How a three-helix binder meets an aromatic loop on the lipoprotein Blc

The target is the outer membrane lipoprotein Blc, a bacterial member of the lipocalin family, whose barrel-shaped proteins typically carry small greasy molecules. The sequence used here may be only one domain of it. Every structure and every outcome below was computed, not measured, so the rankings compare predicted binding, and whether any of these designs really binds is unknown.

Target sequence: MRAALLGALLLLAGCAGAPPADAPRTVPAVELGRYLGTWYEIARLPNRFQDGGGRACEAVTATYSPRDDGGIGVLNRCDDAGQTREAAGRAYSVPGSGDARLRVSFFWPFYGDYWVIGLDPGYRWAVVGAPDRRYLWVLARERRLAPAEWSRAIAIARSEGFAVERLRLTRQPD

Starting binder sequence: DEEDVEEIRELVREAIRLVARAGGPIDYQYAAAAITIAQFSVRGPDLSDEERREALRRLREYIEYLERVLEEAEQ

Backbone model:
Amino acid sequence: MRAALLGALLLLAGCAGAPPADAPRTVPAVELGRYLGTWYEIARLPNRFQDGGGRACEAVTATYSPRDDGGIGVLNRCDDAGQTREAAGRAYSVPGSGDARLRVSFFWPFYGDYWVIGLDPGYRWAVVGAPDRRYLWVLARERRLAPAEWSRAIAIARSEGFAVERLRLTRQPD
Amino acid sequence: DEEDVEEIRELVREAIRLVARAGGPIDYQYAAAAITIAQFSVRGPDLSDEERREALRRLREYIEYLERVLEEAEQ
């Protein structure tokens, strides 16, 4: 009994900096070269920054590009009350994560976690969430996501403990 | 140090409250920043000394900006 408890404590101490055991799982690896470019937001968990304080972000996109320093450039766009709005940020991959965990900043030195929870084998859609499950996005290469692909994305998010019933569909006008 | 980290957490909480009140007039870069900032309290104190000083400086500027936005909206 006590030896097993000490062994467990030593293992936890040896994992300093690792995510909590109850965190959502990510895909094992992401080929970042295939992940770059523009993604359309298909759905999101409502959050006070895209949906609060009179903001109504629609037609949301995220564009990822290589930076000269080896990091990732981030450009988020939305339409809000008839105006196109943009925000520029940067990201880097967490070492040892298979590039499935990124850290994203729109306000250095603060970074938020960007975890690829699900990814289509053809890189046509992605499920991205935060470790505490407060944020979740469903992204796609096109403005529409076929019902079968939507069902796969949702099943992954649900299996990882996200409150998918609260997802808000993002308008993507033609 | 730990005092700086706790002050950073307090300023983050204040900034998040002000963003929610300020709404649509906020420059979108600062609105997008709020998602980044809101996640800070989960990570704890991994900031270098330089990063802690810059975090405090930038948060104070951010809060001043938000207070101006709210003040102008009330006039």
């Amino acid at each position: 009994m006590r030896a097993a408890l000490l062994g467990a404590l030593l293992l936890l101490a040896g994992c300093a900096g690792a995510p909590p055991a109850d965190a959502p799982r990510t895909v094992p690896a992401v080929e970042l070269g295939r992940y770059l470019g523009t993604w359309y937001e298909i759905a999101r968990l409502p959050n006070r920054f895209q949906d609060g304080g009179g903001r109504a972000c629609e037609a949301v996109t995220a564009t990822y590009s290589p930076r000269d320093d080896g990091g990732i450039g981030v450009l988020n766009r939305c339409d809000d009350a008839g105006q196109t709005r943009e925000a520029a940020g940067r990201a880097y991959s967490v070492p040892g994560s298979g590039d499935a965990r990124l850290r994203v900043s729109f306000f250095w030195p603060f970074y938020g976690d960007y975890w690829v929870i699900g990814l289509d084998p053809g890189y046509r859609w992605a499920v991205v969430g935060a470790p505490d499950r407060r944020y979740l996005w469903v992204l796609a290469r096109e403005r529409r996501l076929a019902p079968a692909e939507w069902s796969r994305a949702i099943a992954i998010a649900r299996s990882e403990g996200f409150a998918v019933e609260r997802l808000r569909l993002t308008r993507q006008p033609d | 140090d730990e005092e700086d980290v706790e002050e950073i957490r307090e300023l983050v909480r204040e900034a998040i409250r002000l963003v929610a009140r300020a709404g649509g007039p906020i420059d979108y870069q600062y609105a997008a920043a709020a998602i980044t900032i809101a996640q800070f309290s989960v990570r704890g104190p991994d900031l270098s000394d330089e990063e802690r000083r810059e975090a405090l400086r930038r948060l104070r500027e951010y809060i001043e900006y938000l207070e101006r936005v709210l003040e102008e909206a009330e006039q």

The site on the target is strongly aromatic. One loop supplies Phe106, Phe107, Trp108, Pro109, Phe110 and Tyr111 in a row, and a short helix adds Phe49, flanked by Arg48 and Gln50. Nearby strands contribute Asn76, Arg77, Cys78, Arg85, Glu86 and Ala87. The surface is therefore greasy in the middle, with several positive charges around it.

The starting binder was a 75-residue bundle of three helices. Its second helix lay at the center of the modelled interface, where Tyr28 packed against the strands, Ala32 against Phe106, Ala34 and Ile35 against Phe49, and Thr36 against Phe110 and Tyr111. The third helix covered the aromatic loop with Ala55, Arg58, Leu59 and Tyr62. In each round below, one or more mutations were made to the best design so far, called the running best, and the result was ranked against it.

Round 1 carried one mutation in helix 2, Ala32 to Met. It ranked better and became the running best. Ala32 had touched only the target's Phe106, whereas Met32 packed on both Phe106 and Ala87. The likely reason is size, since a longer greasy side chain can cover more of a greasy surface.

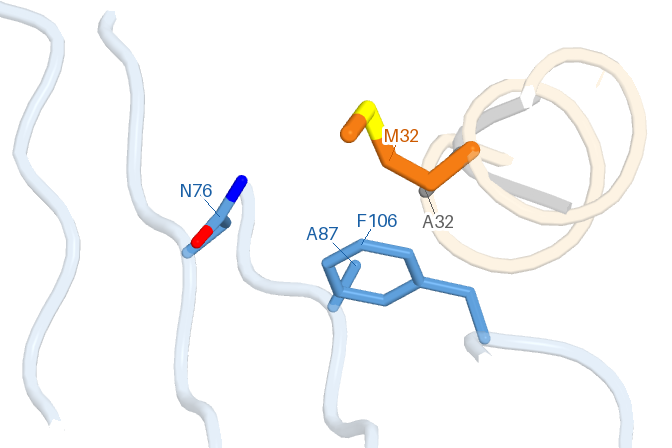
Close-up of the binder mutation Ala32 to Met near target residues Asn76, Ala87 and Phe106, with the old side chain in gray, the new one in orange and the target in blue. Only one of the repeated predictions is pictured each time, with dashes for its possible hydrogen bonds; the discussion ignores those that don't recur across predictions.

Round 2 combined Ala20 to Glu in helix 1 with Ala31 to Lys and Ala38 to Asn in helix 2. The trio ranked better, and all three mutations were carried forward. Glu20 formed a salt bridge with the target's Arg48, which Ala20 had hardly met. Asn38 added hydrogen bonds to Arg48 and Tyr135 while keeping the packing on Phe49 and its own backbone's hydrogen bond to Arg134. Lys31, like Ala31, made only marginal contact. Gly24 lost a backbone hydrogen bond with Gly53. New polar partners for Arg48 plausibly helped, but the three contributions cannot be separated.

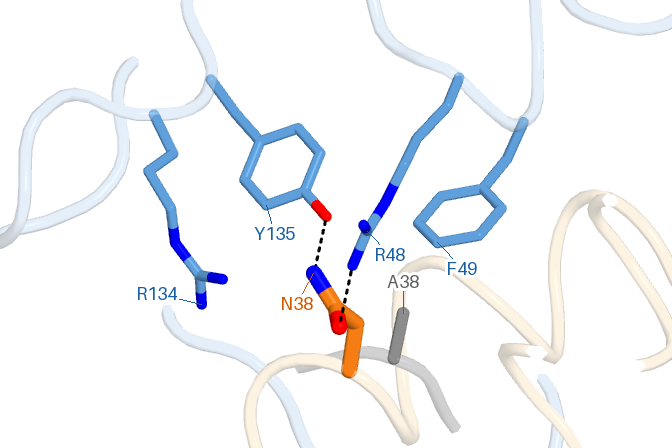
Close-up of the binder mutation Ala38 to Asn, with target residues Arg48, Phe49, Arg134 and Tyr135.

Round 3 brought three mutations to helix 2: Ile35 to Met, Thr36 to Phe and Phe40 to Tyr. Together they ranked far worse, so the running best stayed in place. Met35 kept Phe49 and Tyr135 but exchanged Gln50 for Trp137. Phe36 gave up the hydrogen bond from the Thr36 side chain to the backbone of Phe106, along with the packing on Phe110 and Tyr111, and settled on Val104, Phe106 and Gly112. Tyr40 still packed on Phe110 and gained hydrogen bonds to Arg103 and the backbone of Tyr111. The added bonds evidently did not compensate, though the round does not show which mutation cost most.

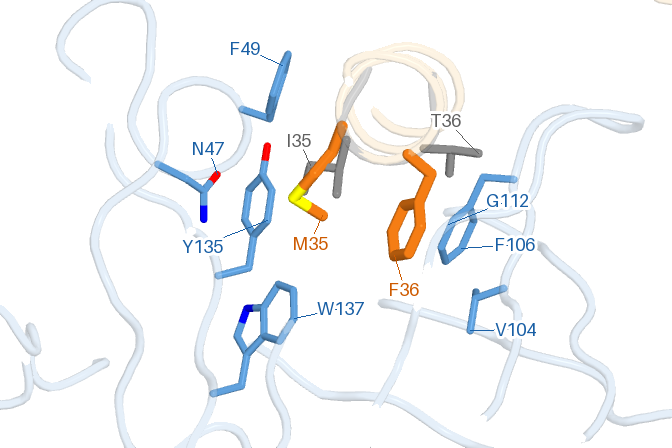
Close-up of the binder mutations Thr36 to Phe and Ile35 to Met, with target residues Asn47, Phe49, Val104, Phe106, Gly112, Tyr135 and Trp137.

Round 4 joined Tyr28 to Val, Phe40 to Tyr and Ala55 to Asp. The result ranked far worse and was dropped. Tyr28 had packed on seven target residues, among them Arg77, Arg85 and Ala87; Val28 held none of them. Asp55 lost Pro109 and Phe110, while Tyr40 kept Phe110. The whole binder also shifted on the target. A smaller residue at 28 and a charged one facing a greasy patch at 55 could each have contributed, and the blame cannot be divided.

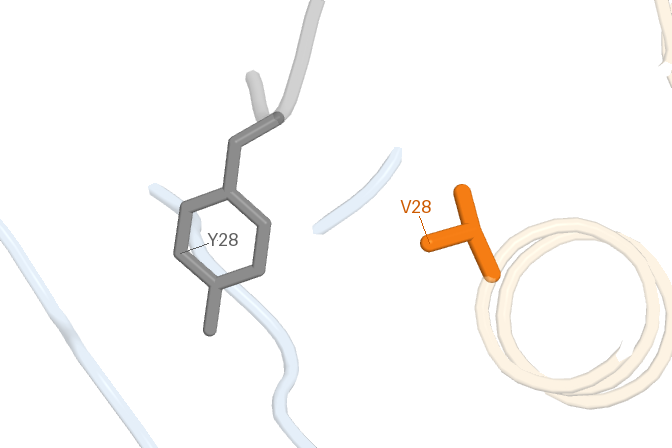
Close-up of the binder mutation Tyr28 to Val, with the old binder laid onto the new pose and no target residue close enough to be drawn.

Round 5 tested Ala55 to Asn alone, in helix 3. It ranked far worse than the running best. Ala55 had sat against Pro109 and Phe110; Asn55 kept only Phe110. Ile8 and Val12, on helix 1, also lost Phe110, although Tyr30, Ala33 and Thr36 picked up new contacts with the loop. A polar side chain probably suits this greasy spot less well than a small nonpolar one.

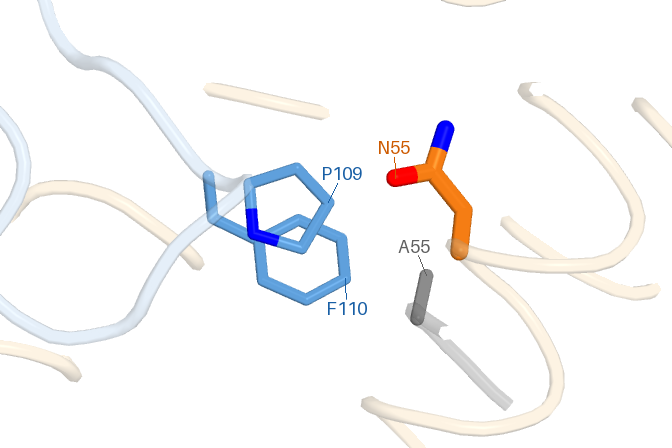
Close-up of the binder mutation Ala55 to Asn, with target residues Pro109 and Phe110.

Round 6 made the single mutation Thr36 to Phe. By itself it ranked far worse, and the running best was kept. Phe36 packed on Val104, Phe106 and Gly112, but the side-chain hydrogen bond to the backbone of Phe106 was gone, as was the packing on Phe110 and Tyr111. Phe cannot make the side-chain hydrogen bond that Thr made, which may account for much of the loss.

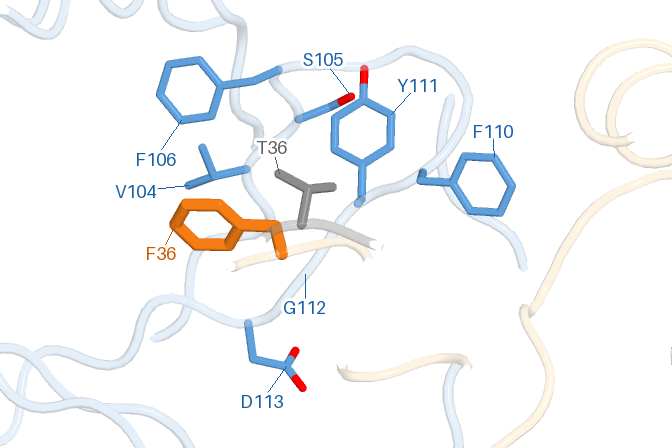
Close-up of the binder mutation Thr36 to Phe, with target residues Val104, Ser105, Phe106, Phe110, Tyr111, Gly112 and Asp113.

Round 7 paired Thr36 to Met and Gln39 to Met in helix 2 with Ile63 to Arg in helix 3. This design, too, ranked far worse. Met36 lost the same hydrogen bond to the backbone of Phe106, and Met39 lost the one that the Gln39 side chain had made to the backbone of Asp113, though it still packed on Gly112 and Tyr135. Residue 63 touched nothing on the target before or after. Losing two hydrogen bonds is a plausible cause, but the mutations were not tested apart.

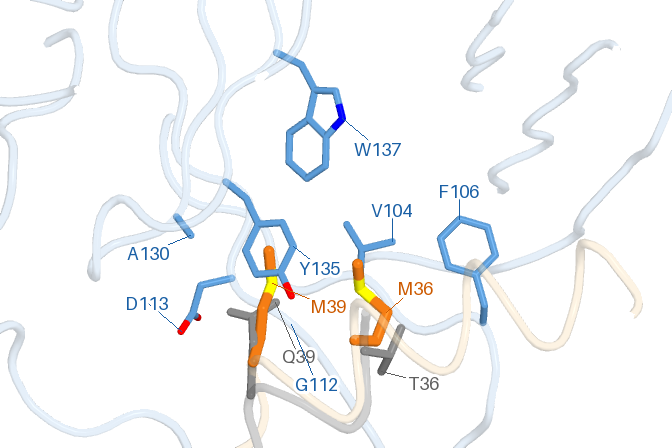
Close-up of the binder mutations Thr36 to Met and Gln39 to Met, with target residues Val104, Phe106, Gly112, Asp113, Ala130, Tyr135 and Trp137.

Round 8 changed Asp46 to Glu, near the end of helix 2. It ranked about level with the running best, which was retained. Neither side chain made a steady contact with the target, and both carry a negative charge, so little difference would be expected.

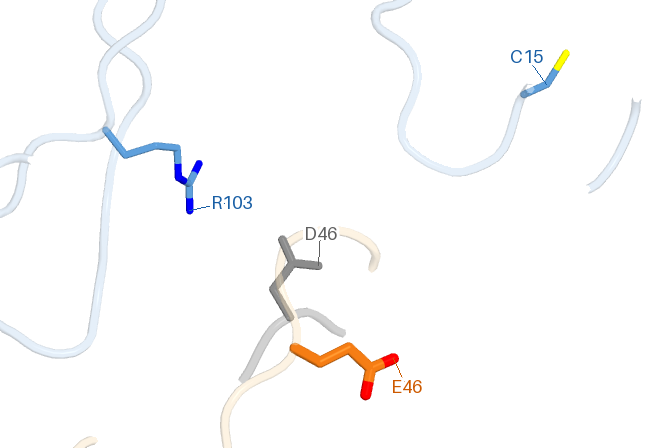
Close-up of the binder mutation Asp46 to Glu, with target residues Cys15 and Arg103.

Round 9 put together Gln39 to Ala, Phe40 to Tyr and Leu59 to Phe. The combination ranked far worse. In the running best, Gln39 bonded to the backbone of Asp113, Phe40 packed on Phe110, and Leu59 packed on Phe107 and Phe110. The model of the new design was too uncertain for its contacts to be read, so the cause stays open.

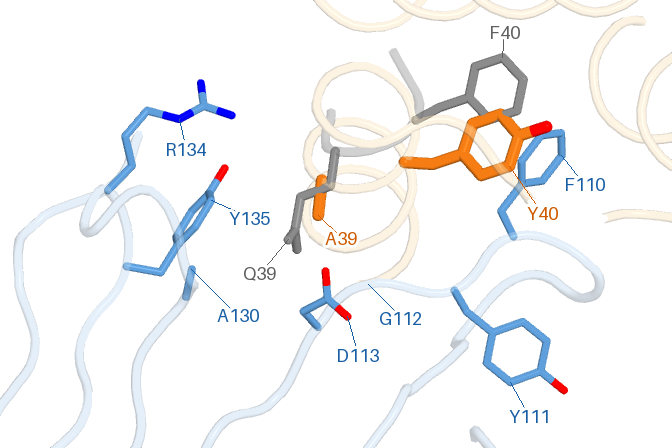
Close-up of the binder mutations Phe40 to Tyr and Gln39 to Ala, with target residues Phe110, Tyr111, Gly112, Asp113, Ala130, Arg134 and Tyr135.

Round 10 carried Gly24 to Tyr in the loop, and Ala34 to Lys and Asn38 to Glu in helix 2. It came out far worse. Tyr24 gained packing on Arg55 and Arg85, and Glu38 made a salt bridge with Arg48, yet the backbone hydrogen bond from residue 38 to Arg134 disappeared. Lys34 still packed on Phe49 but placed a positive charge near the positive Arg48. That repulsion may have hurt, although the other two mutations could have contributed.

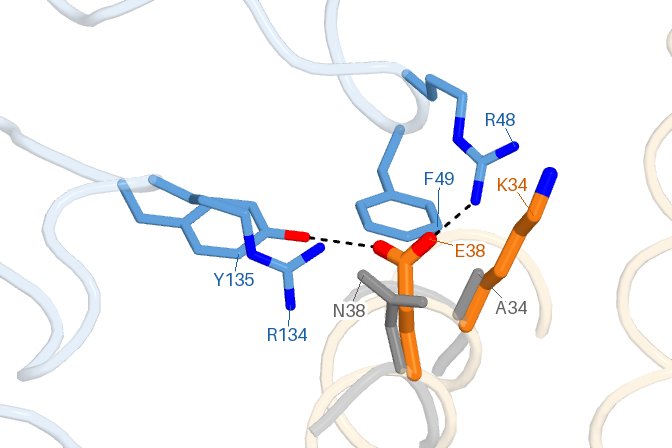
Close-up of the binder mutations Asn38 to Glu and Ala34 to Lys, with target residues Arg48, Phe49, Arg134 and Tyr135.

Round 11 trimmed Ile35 to Ala. The shortened design ranked worse, and the running best held. Ile35 had packed on Phe49, Gln50 and Tyr135, while Ala35 reached only Phe49. The smaller side chain presumably left part of this surface uncovered.

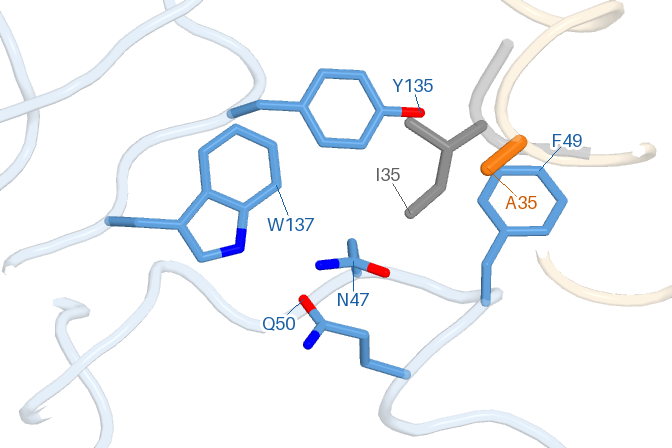
Close-up of the binder mutation Ile35 to Ala, with target residues Asn47, Phe49, Gln50, Tyr135 and Trp137.

Round 12 replaced Lys31 with Trp. It ranked worse, even though Trp31 packed on Phe49 and Arg55, which Lys31 had only grazed. The contacts do not explain this result.

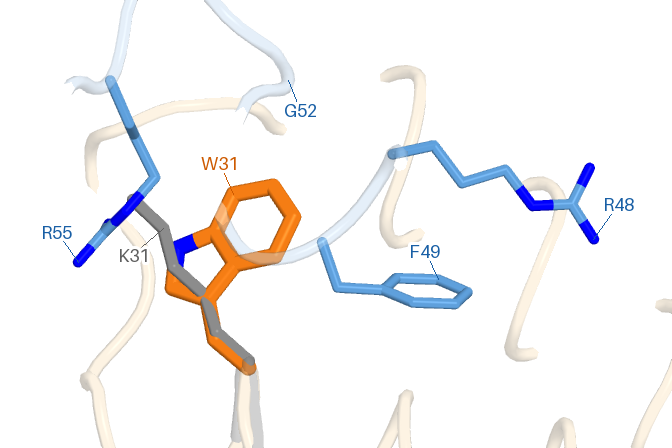
Close-up of the binder mutation Lys31 to Trp, with target residues Arg48, Phe49, Gly52 and Arg55.

Round 13 swapped one aromatic residue for another in helix 3, Tyr62 to Trp. It ranked far worse. Both side chains packed on Phe107, but elsewhere Thr36 lost its hydrogen bond to the backbone of Phe106. The bulkier Trp may have disturbed its surroundings, though the contacts at position 62 itself do not show why the drop was so large.

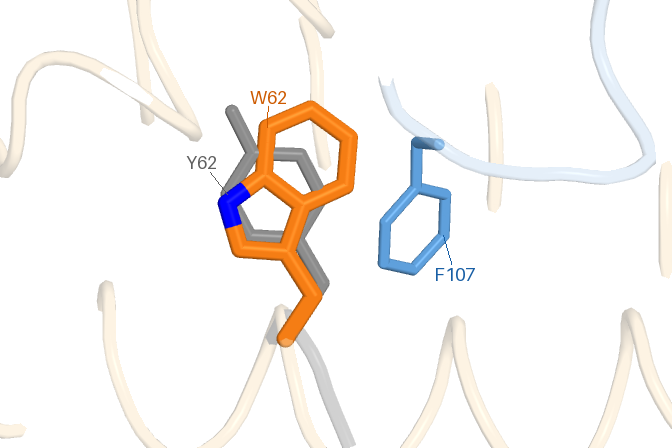
Close-up of the binder mutation Tyr62 to Trp, with target residue Phe107.

Round 14 introduced Leu59 to Arg, also in helix 3. The mutation ranked far worse. Leu59 had packed on Phe107 and Phe110, and Arg59 kept only Phe110, while Val12 lost its own contact with Phe110. A charged side chain is probably a poor replacement for a greasy one between two Phe residues.

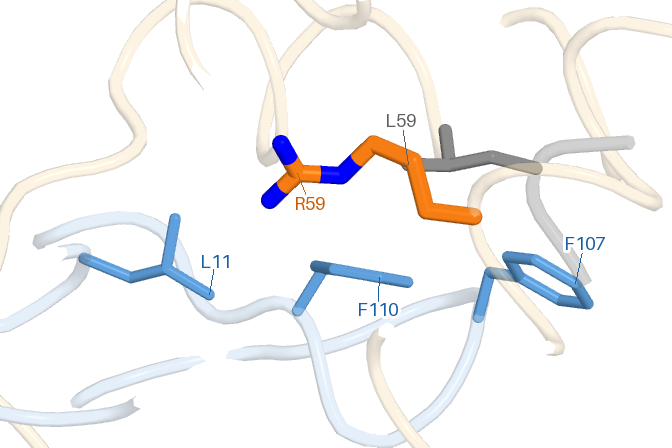
Close-up of the binder mutation Leu59 to Arg, with target residues Leu11, Phe107 and Phe110.

Round 15 returned to position 32 with Met32 to Phe. It ranked about the same, so Met32 stayed. Phe32 kept Ala87 and Phe106 and added Gln50 and Asn76, but Tyr28 lost its packing on Cys57 and Ala87. Gains and losses may roughly have cancelled.

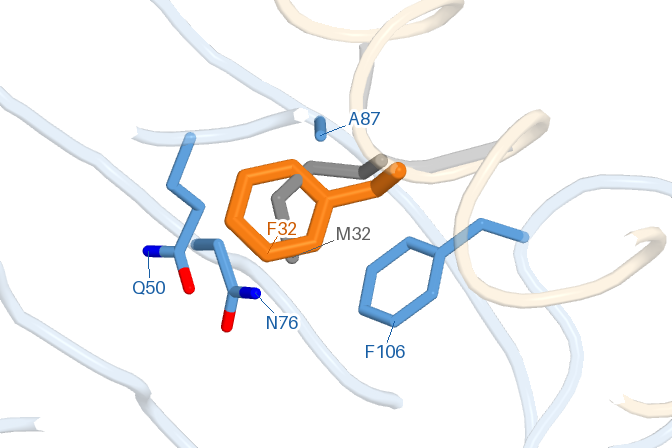
Close-up of the binder mutation Met32 to Phe, with target residues Gln50, Asn76, Ala87 and Phe106.

Round 16 enlarged Ala34 to Trp. The design ranked far worse. Trp34 packed on Phe49, just as Ala34 had, but Ile16 lost Phe49, Tyr28 lost Arg77, and Asn38 lost its hydrogen bond to Arg48. The extra bulk probably pushed these neighbors out of place.

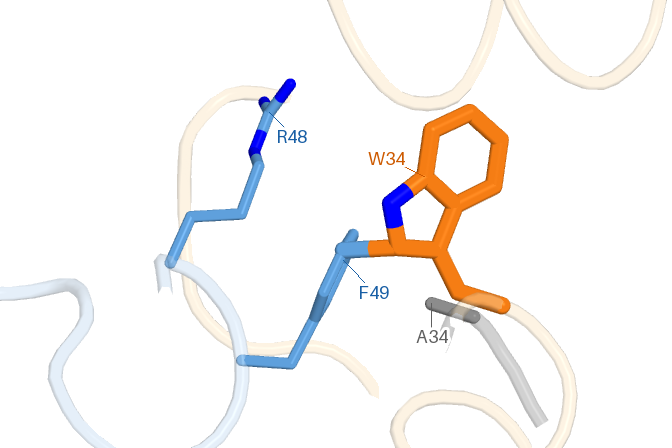
Close-up of the binder mutation Ala34 to Trp, with target residues Arg48 and Phe49.

Round 17 combined Ile16 to Asp in helix 1, Met32 to Ile in helix 2 and Ala55 to Phe in helix 3. It ranked far worse as a set. Asp16 gained a salt bridge with Arg48 but gave up the packing of Ile16 on Phe49. Ile32 and Phe55 kept the contacts of the residues they replaced, yet Ile8 and Val12 lost Phe110. Exchanging a greasy contact for a charged one may have been costly, but no single mutation can be held responsible.

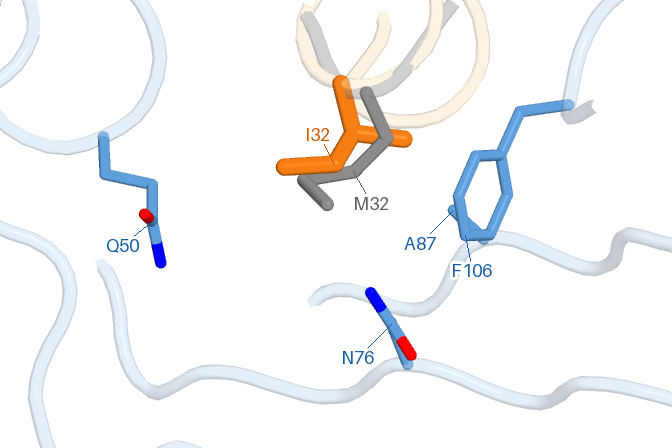
Close-up of the binder mutation Met32 to Ile, with target residues Gln50, Asn76, Ala87 and Phe106.

Round 18 changed Arg58 to Lys in helix 3. It ranked about equal to the running best, which remained unchanged. Lys58 still packed on Phe107, and its side chain still made a hydrogen bond to the backbone of Trp108. Both residues are long and positively charged, which fits the similar result.

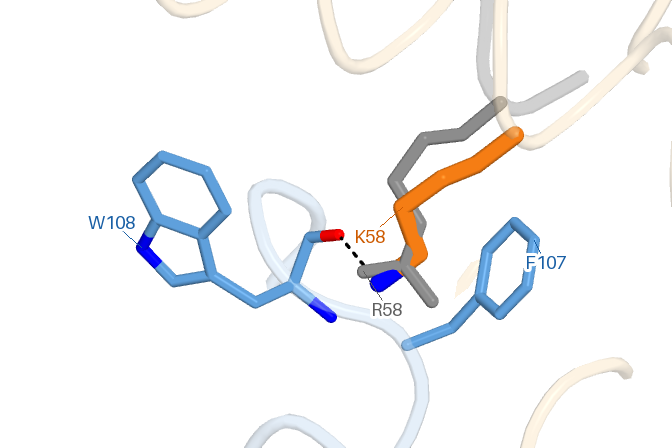
Close-up of the binder mutation Arg58 to Lys, with target residues Phe107 and Trp108.

The best design overall was therefore the one that emerged from round 2, carrying Ala20 to Glu, Ala31 to Lys, Ala32 to Met and Ala38 to Asn. It ranked far better than the starting binder, and its interface was modelled with confidence.

Best binder sequence: DEEDVEEIRELVREAIRLVERAGGPIDYQYKMAAITINQFSVRGPDLSDEERREALRRLREYIEYLERVLEEAEQ

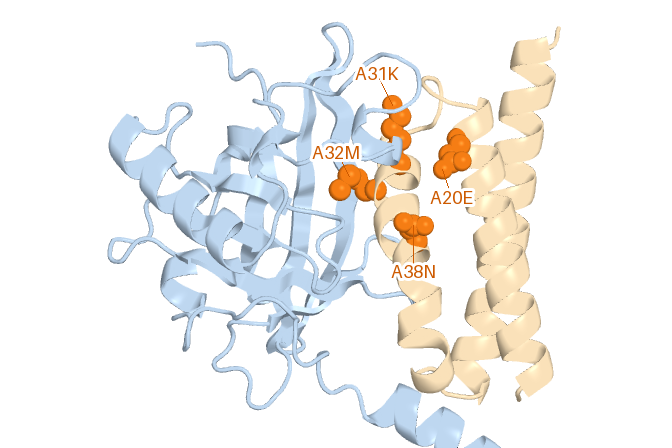
The whole final complex, with the target in pale blue, the binder in pale orange and the side chains that differ from the start shown as orange spheres.

Taken together, the predictions favor a binder that covers the aromatic surface with well-fitted greasy side chains and meets its polar edge with a few matched groups. Position 32 wants a large nonpolar residue: Met ranked above Ala, and Phe did about as well as Met. Position 35 favors Ile over the smaller Ala, and position 59 favors Leu over the charged Arg. Small size matters at position 34, where Trp ranked far worse than Ala, and at position 55, where even Asn was costly. Thr36 is best kept, since Phe alone was far worse and Met fared no better within a combination; both lost the hydrogen bond to the backbone of Phe106. Tyr62 is preferred to Trp, and Lys31 to Trp, for reasons the contacts leave unclear. At position 58 a long positive side chain suffices, whether Arg or Lys.

Other lessons are less certain because mutations came together. Glu20 and Asn38 gave Arg48 polar partners in a design that ranked better, but their separate shares are unknown. Tyr28, with its broad contacts, and Gln39, with its bond to the backbone of Asp113, look worth keeping, as every design that changed them ranked far worse. The same holds for Phe40 and Ile16, which pack on Phe110 and Phe49. The changes to avoid first are charged or polar groups set against the Phe-rich loop, a positive charge near Arg48, and added bulk where the binder already fits closely. More contacts alone did not ensure a better predicted rank.